The target is a BolA-like protein from Leptospira: MQDIFIEMEKLLRNGLSPSELRIEDFSEQHAGHSGNPTGKTSGTHIRIFITSPEFRGKSLLEQHRSVYRIMDPFLKEWGVHALELKTSTP

The starting binder is a nanobody of 120 residues: QVQLQESGGGLVQAGGSLRLSCAASGSIFRILYEGWYRQAPGKQRELVAAILNGESEVYANSVKGRFTISRDNAANTVYLQMNSLKPEDTAVYYCNVAGKLPGGGTANYWGQGTQVTVSS

Computed backbone of the complex, before any changes:
């Protein structure tokens, strides 16, 4: 699997025109913990911080749904099990 | 207004090949992703293959190595070449394009679907 973070970033930049975007892989933070006893450590738990003018006038729920509309079709094939979103307006 | 028209479906024996086409009428300001989904009776619609940002390809694991997605920019058409077909590939295949709107936001466009039936 080539670097899925590059593909995520391209889709989000093209779809939401963010002024700030950061994608973190925090899968290791969940390895061996009660919520992830299998110890899988890469690409499964992703946190996205995204600031976009397209979130103006939208509730937090709708801001999150805007991100999911772009990302959701590909999460399974990318091996992403958990996606945490932190959305904000500029 | 964008409309998508699928063609190329039909009945084929297992091991055979089909090529699906999806022609778009109208212009999409910026394509984010485009591709093919399928839905078998009683099942949820699932991704088959997509082209992301006009550059990268994603395939469902069940079709990797057998299916190839491609785009002809001059014809404004997306193709799905399906080789080594199996009865499990039997489904209605839908074309999908997600595009950026000029004034902000995104839109998804869907075709009407084309039936693919693979007999054993």
């Amino acid at each position: 699997m080539q670097d899925i973070f590059i593909e995520m970033e391209k889709l989000l930049r093209n779809g939401l025109s963010p002024s700030e975007l950061r994608i973190e892989d925090f899968s290791e933070q969940h390895a061996g913990h009660s919520g992830n006893p299998t110890g899988k450590t890469s690409g499964t738990h992703i946190r996205i911080f995204i600031t976009s003018p397209e979130f103006r006038g939208k509730s937090l729920l709708e801001q999150h749904r805007s991100v999911y509309r772009i990302m959701d079709p590909f999460l399974k094939e990318w091996g992403v099990h958990a996606l945490e979103l932190k959305t904000s307006t500029p | 207004q964008v409309q998508l028209q699928e063609s190329g479906g039909g009945l084929v024996q297992a091991g055979g090949s089909l090529r699906l086409s999806c022609a778009a009428s109208g212009s999409i300001f910026r394509i984010l992703y485009e591709g093919w989904y399928r839905q078998a009776p009683g099942k949820q619609r699932e991704l088959v293959a997509a082209i992301l940002n006009g550059e990268s390809e994603v395939y469902a694991n069940s079709v990797k190595g057998r299916f190839t997605i491609s785009r002809d920019n001059a014809a404004n058409t997306v193709y799905l070449q399906m080789n080594s077909l199996k009865p499990e590939d039997t489904a209605v295949y839908y074309c999908n394009v997600a595009g950026k709107l000029p004034g902000g936001g995104t839109a998804n466009y869907w075709g009407q679907g084309t039936q693919v039936t693979v007999s054993s």

The site is mostly helical. On the target, Glu7, Lys10, Leu11, Asn14 and Gly15 form one side, and Arg69, Phe74, Glu77 and Trp78 another. The nanobody's CDR1 and CDR2 reach both, while CDR3 meets the target's Gly15 and Glu54. Numbering is sequential along each chain and follows no antibody scheme. All structures and outcomes here are computed predictions, and no binding has been measured.

Round 1 changes asparagine 53 to alanine in the starting design, our initial running best. This CDR2 residue lies against the target's Lys10 and Leu11 and hydrogen-bonds to Asn14. The variant is predicted to bind more weakly. Alanine only grazes Asn14, and the binder's Glu55 loses its salt bridge to Lys10. Small packing gains by the binder's Leu52 and Val58 apparently cannot replace these polar links.

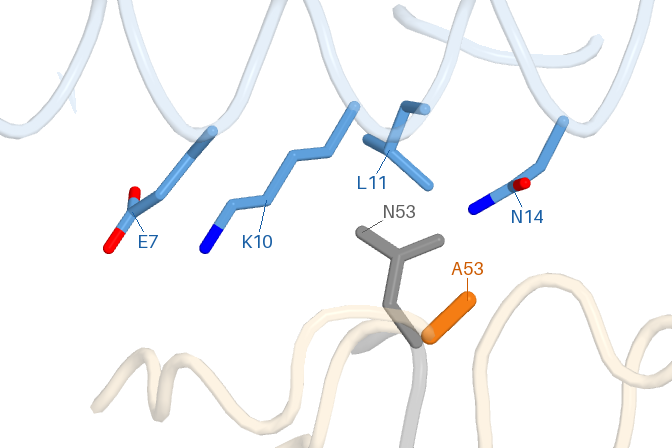
Asparagine 53 to alanine near the target's Glu7, Lys10, Leu11 and Asn14, with the old side chain gray, the new one orange and target residues blue. Each close-up shows one of several predicted models, with close polar atoms joined by dashes; the description keeps to bonds found in a majority of the models.

Round 2 takes lysine 100 to arginine in CDR3. The lysine rests on the target's Gly15, hydrogen-bonds to its backbone and forms a salt bridge with Glu54. The mutation is expected to reduce affinity greatly, and no reliable bound structure emerges. Arginine keeps the charge, so the site probably also depends on lysine's reach and compact tip.

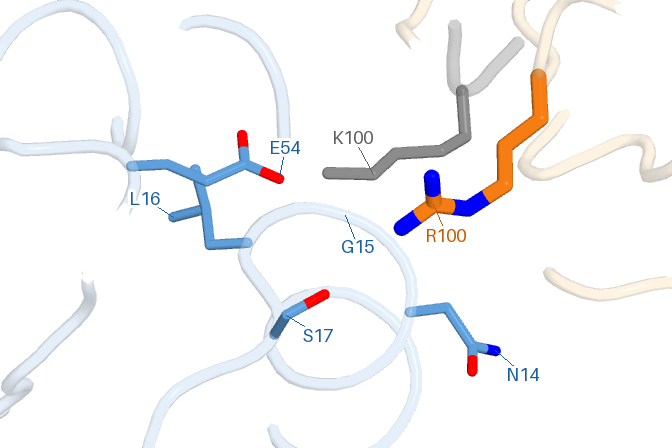
Lysine 100 to arginine, overlaid on the earlier pose near the target's Gly15 and Glu54.

In round 3 the mutation is leucine 32 to arginine, at a CDR1 position that sits against the target's Asn14 and Gly15. The design ranks far lower and cannot be placed on the target with confidence. A long, charged side chain is probably hard to accommodate where leucine lies close to the helix.

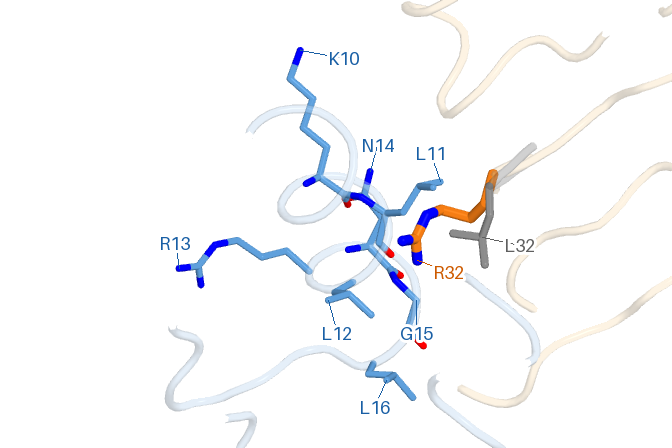
Leucine 32 to arginine, overlaid on the earlier pose near the target's Asn14 and Gly15.

Round 4 tests serine 56 to glutamine. This CDR2 serine touches the target's Glu7 and hydrogen-bonds to it. Much weaker binding is predicted, with no dependable pose. Glutamine can also donate a hydrogen bond, but its donor may sit too far from the backbone to serve here.

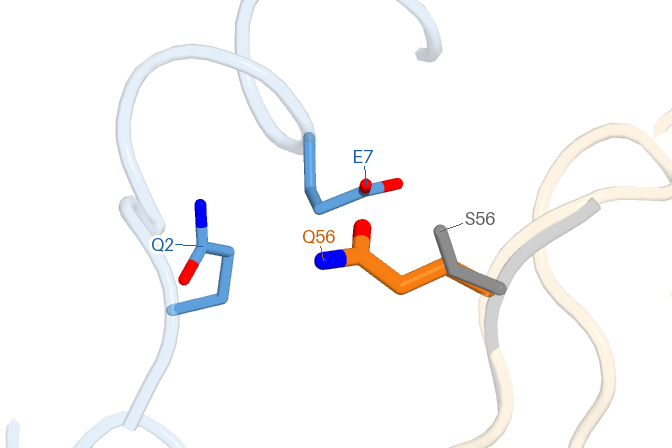
Serine 56 to glutamine, overlaid on the earlier pose near the target's Gln2 and Glu7.

Round 5 replaces the same partner of Glu7, changing serine 56 to tyrosine. This is predicted to be strongly deleterious, and the binding mode is again uncertain. Tyrosine keeps a hydroxyl but holds it beyond a ring. Together, the two substitutions suggest that there is room only for a short side chain.

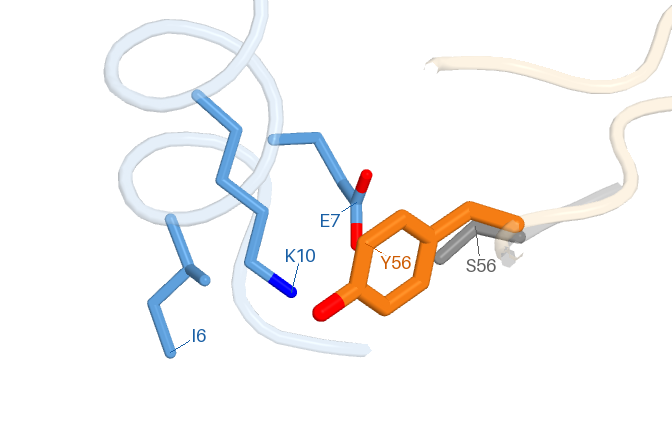
Serine 56 to tyrosine, overlaid on the earlier pose near the target's Ile6, Glu7 and Lys10.

Round 6 brings tyrosine 33 to tryptophan in CDR1. The tyrosine leans on the target's Phe74 and hydrogen-bonds to the backbone of Arg69. A large drop in affinity is expected, and no convincing complex forms. Tryptophan is aromatic too, but it is bulkier and lacks the hydroxyl that likely makes this bond.

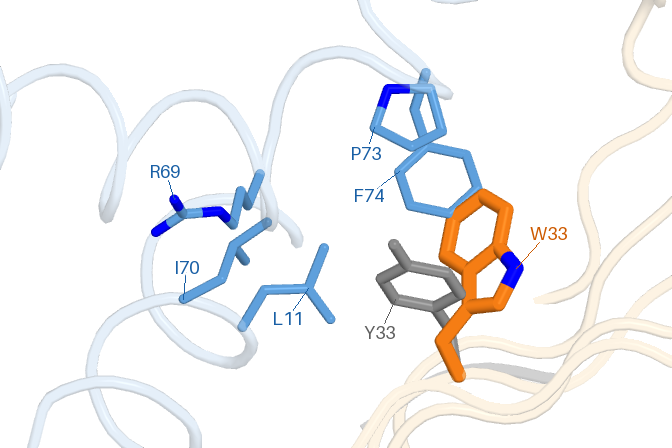
Tyrosine 33 to tryptophan, overlaid on the earlier pose near the target's Arg69 and Phe74.

Round 7 mutates glutamate 57 to proline, at a CDR2 position with no lasting target contact. The variant ranks far lower and has no trustworthy pose. Direct contacts do not explain this. Proline restricts the backbone and removes its amide hydrogen, which could displace the binder's neighboring contact residues, Ser56 and Val58.

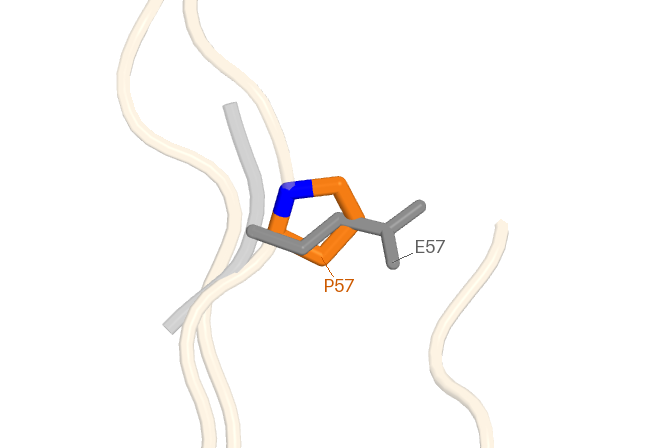
Glutamate 57 to proline, overlaid on the earlier pose, with no target residue close enough to draw.

Round 8 changes tyrosine 33 to arginine, returning to the ring that meets the target's Phe74 and bonds to the Arg69 backbone. The design is predicted to bind far more weakly, with its placement unresolved. Arginine offers hydrogen-bond donors, but it probably suits this largely nonpolar patch poorly and brings a positive charge near Arg69.

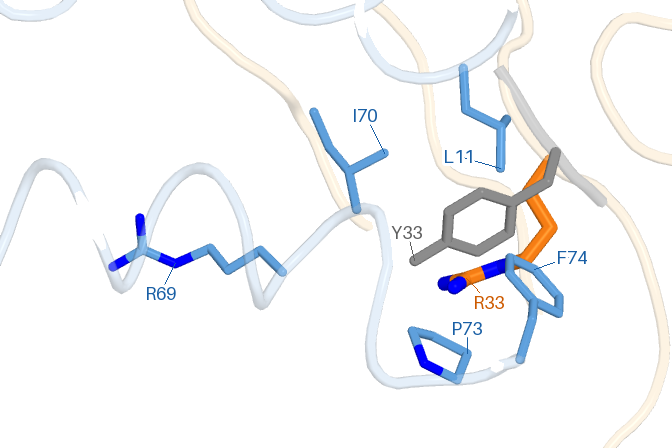
Tyrosine 33 to arginine, overlaid on the earlier pose near the target's Arg69 and Phe74.

In round 9 we have glycine 104 to arginine, at a CDR3 residue that just brushes the target's Glu54. The mutation is expected to reduce affinity. Arginine finds no steady partner, even with that acid nearby. The binder's Gly105 loses its backbone hydrogen bond to Glu54, and its Leu52 loses contact with Leu11 and Trp78. The loop may need glycine's flexibility to seat the nanobody properly.

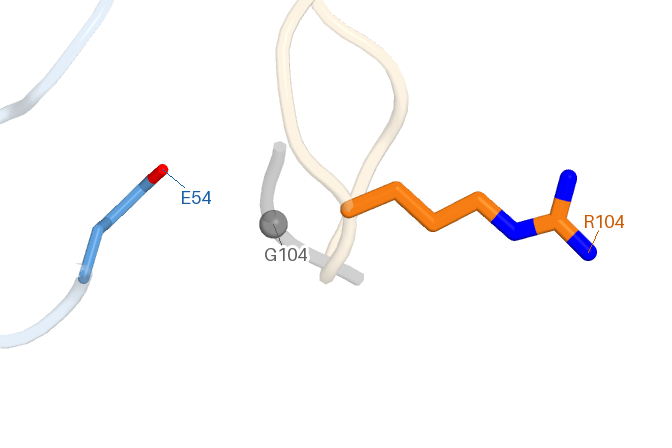
Glycine 104 to arginine near the target's Glu54.

Round 10 moves one residue along, with glycine 105 to arginine. This glycine hydrogen-bonds to the target's Glu54 through its backbone. The variant ranks much lower, and no credible pose is found. A side chain here may crowd the target or disfavor the backbone shape that the bond requires.

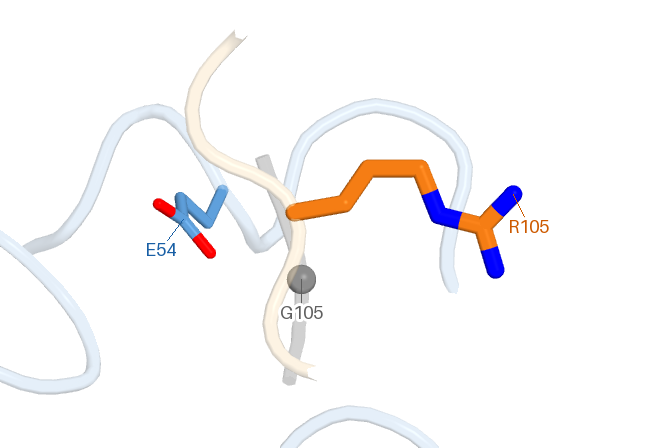
Glycine 105 to arginine, overlaid on the earlier pose near the target's Glu54.

Round 11 tries tyrosine 33 to asparagine, again at the contact with the target's Phe74 and Arg69. The predicted effect is strongly deleterious, leaving the bound arrangement in doubt. Asparagine is probably too short to cover Phe74 and reach the Arg69 backbone. All three substitutions point to a need for tyrosine's particular combination of ring and hydroxyl.

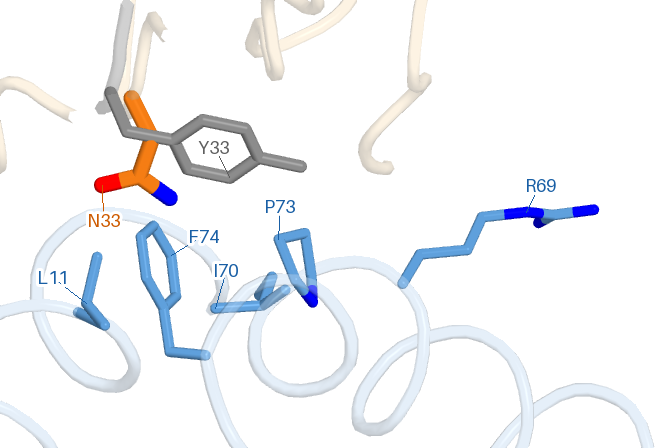
Tyrosine 33 to asparagine near the target's Leu11, Arg69, Ile70, Pro73 and Phe74.

Round 12 changes alanine 98 to phenylalanine, at a CDR3 position that makes no steady contact with the target. The variant is predicted to bind more tightly and becomes the running best. The new ring rests against the target's Arg69 and Ile70. It likely fills space that alanine leaves empty, covering the isoleucine and the hydrocarbon stretch of the arginine.

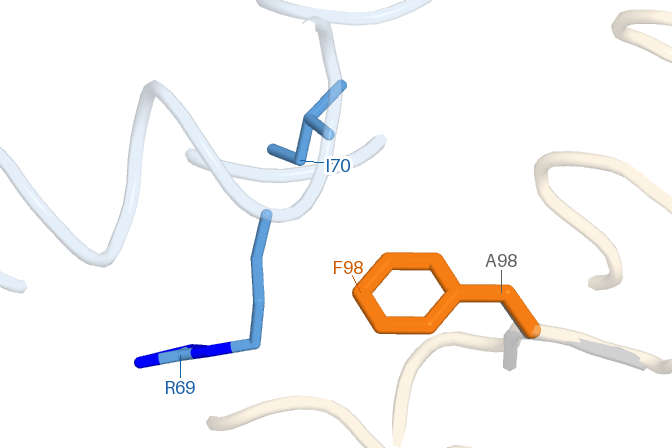
Alanine 98 to phenylalanine near the target's Arg69 and Ile70.

Round 13 takes phenylalanine 98 to leucine, replacing the ring that now touches the target's Arg69 and Ile70. This is expected to enhance affinity further, so the running best carries Leu98 forward. Leucine touches the same two residues, and the contacts alone do not explain the gain. Its smaller, branched shape may fit the space more comfortably.

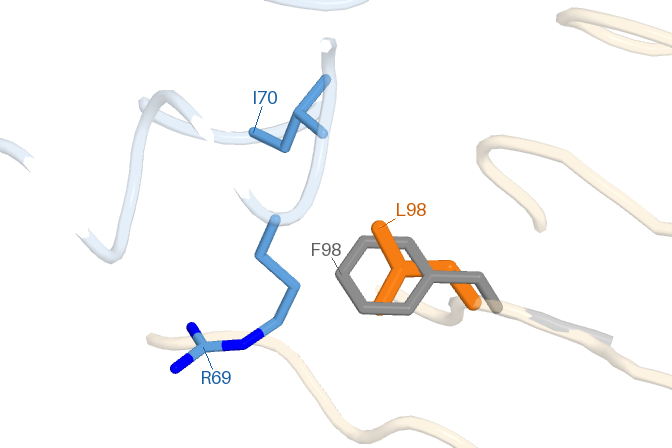
Phenylalanine 98 to leucine near the target's Arg69 and Ile70.

Round 14 introduces alanine 50 to lysine in CDR2, where the methyl group lies against the target's Phe74. The design ranks lower than the running best. Lysine only skims the target's Pro73, and the binder's Tyr33 and framework Leu47 both lose contact with Phe74. New contacts appear, including a hydrogen bond from the binder's Tyr37 to the target's Asp72, but they seem not to repay the broken hydrophobic cluster.

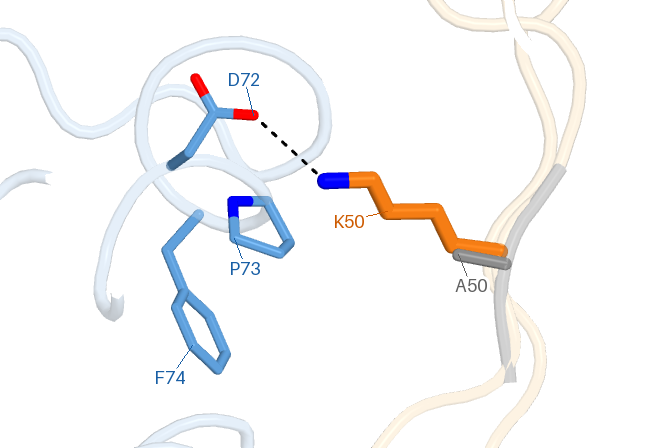
Alanine 50 to lysine near the target's Asp72, Pro73 and Phe74.

Round 15 mutates lysine 100 to proline, at the CDR3 link to the target's Gly15 and Glu54. A steep loss of affinity is predicted, and no pose is convincing. Proline can supply neither the salt bridge nor the hydrogen bond, and may also bend the loop. Taken with the arginine result, this suggests that both charge and shape matter here.

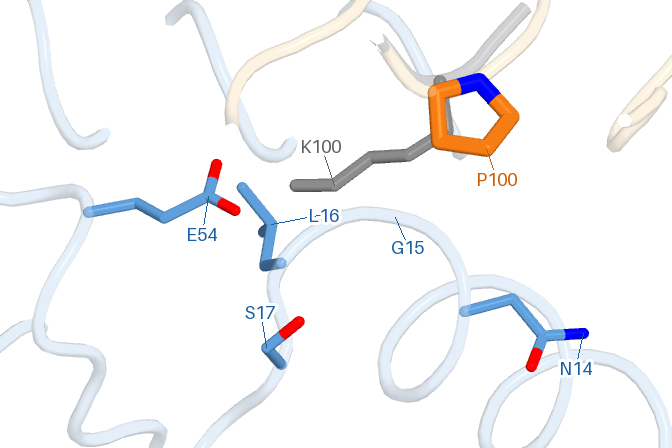
Lysine 100 to proline, overlaid on the earlier pose near the target's Gly15 and Glu54.

Round 16 changes asparagine 108 to arginine, at a CDR3 residue in only light contact with the target's Arg69. The variant ranks far lower. The new arginine hydrogen-bonds to the Arg69 backbone, while the binder's Tyr33 loses its own bond to that backbone and its contact with Ile70. The binder's Leu98 also parts from Arg69. The added bond appears to displace more valuable interactions.

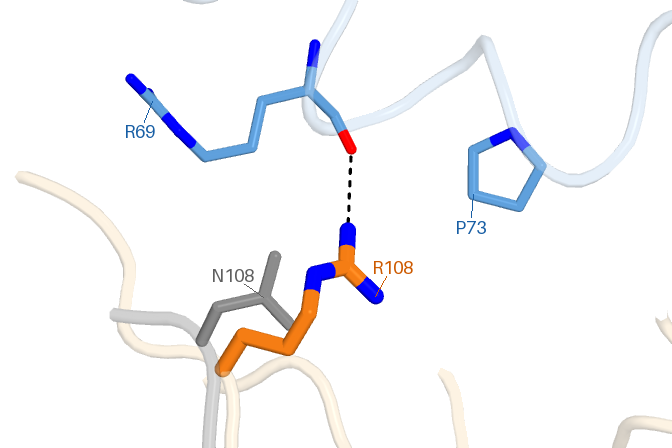
Asparagine 108 to arginine near the target's Arg69 and Pro73.

The best design overall comes from round 13 and differs from the start only by alanine 98 to leucine. It is predicted to bind far more tightly than the starting nanobody, although its modelled interface is only moderately confident.

Its sequence is: QVQLQESGGGLVQAGGSLRLSCAASGSIFRILYEGWYRQAPGKQRELVAAILNGESEVYANSVKGRFTISRDNAANTVYLQMNSLKPEDTAVYYCNVLGKLPGGGTANYWGQGTQVTVSS

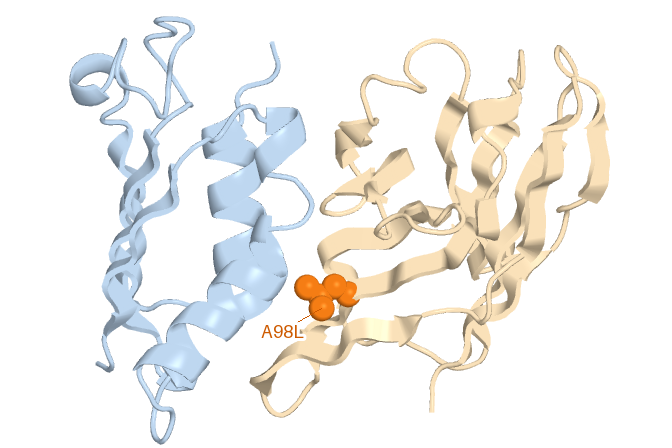
The whole final complex, with the target pale blue, the binder pale orange and the changed side chain, Leu98, as orange spheres.

For this target, the predictions favor a snug nonpolar center surrounded by well-placed polar contacts. At binder position 98 they favor a hydrophobic side chain against the target's Arg69 and Ile70, with leucine ahead of phenylalanine and both ahead of alanine. They favor tyrosine at 33, bonded to the Arg69 backbone, and a small residue at 50, both gathered around the target's Phe74 with the binder's Leu47, Leu52 and Val58. Leucine at 32 covers the target's Asn14 and Gly15.

Around this center, the preferred pairings are the binder's Asn53 with the target's Asn14, its short Ser56 with Glu7, and its Lys100 with Gly15 and Glu54. Glycines at 104 and 105 appear to support the backbone bond to Glu54. The predictions discourage long charged side chains at 32, 33 and 50, extra bulk at 56, proline at 57 or 100, and new hydrogen bonds that cost existing packing. Arginine ranks lower at every position where it is tried, even beside an acidic target residue.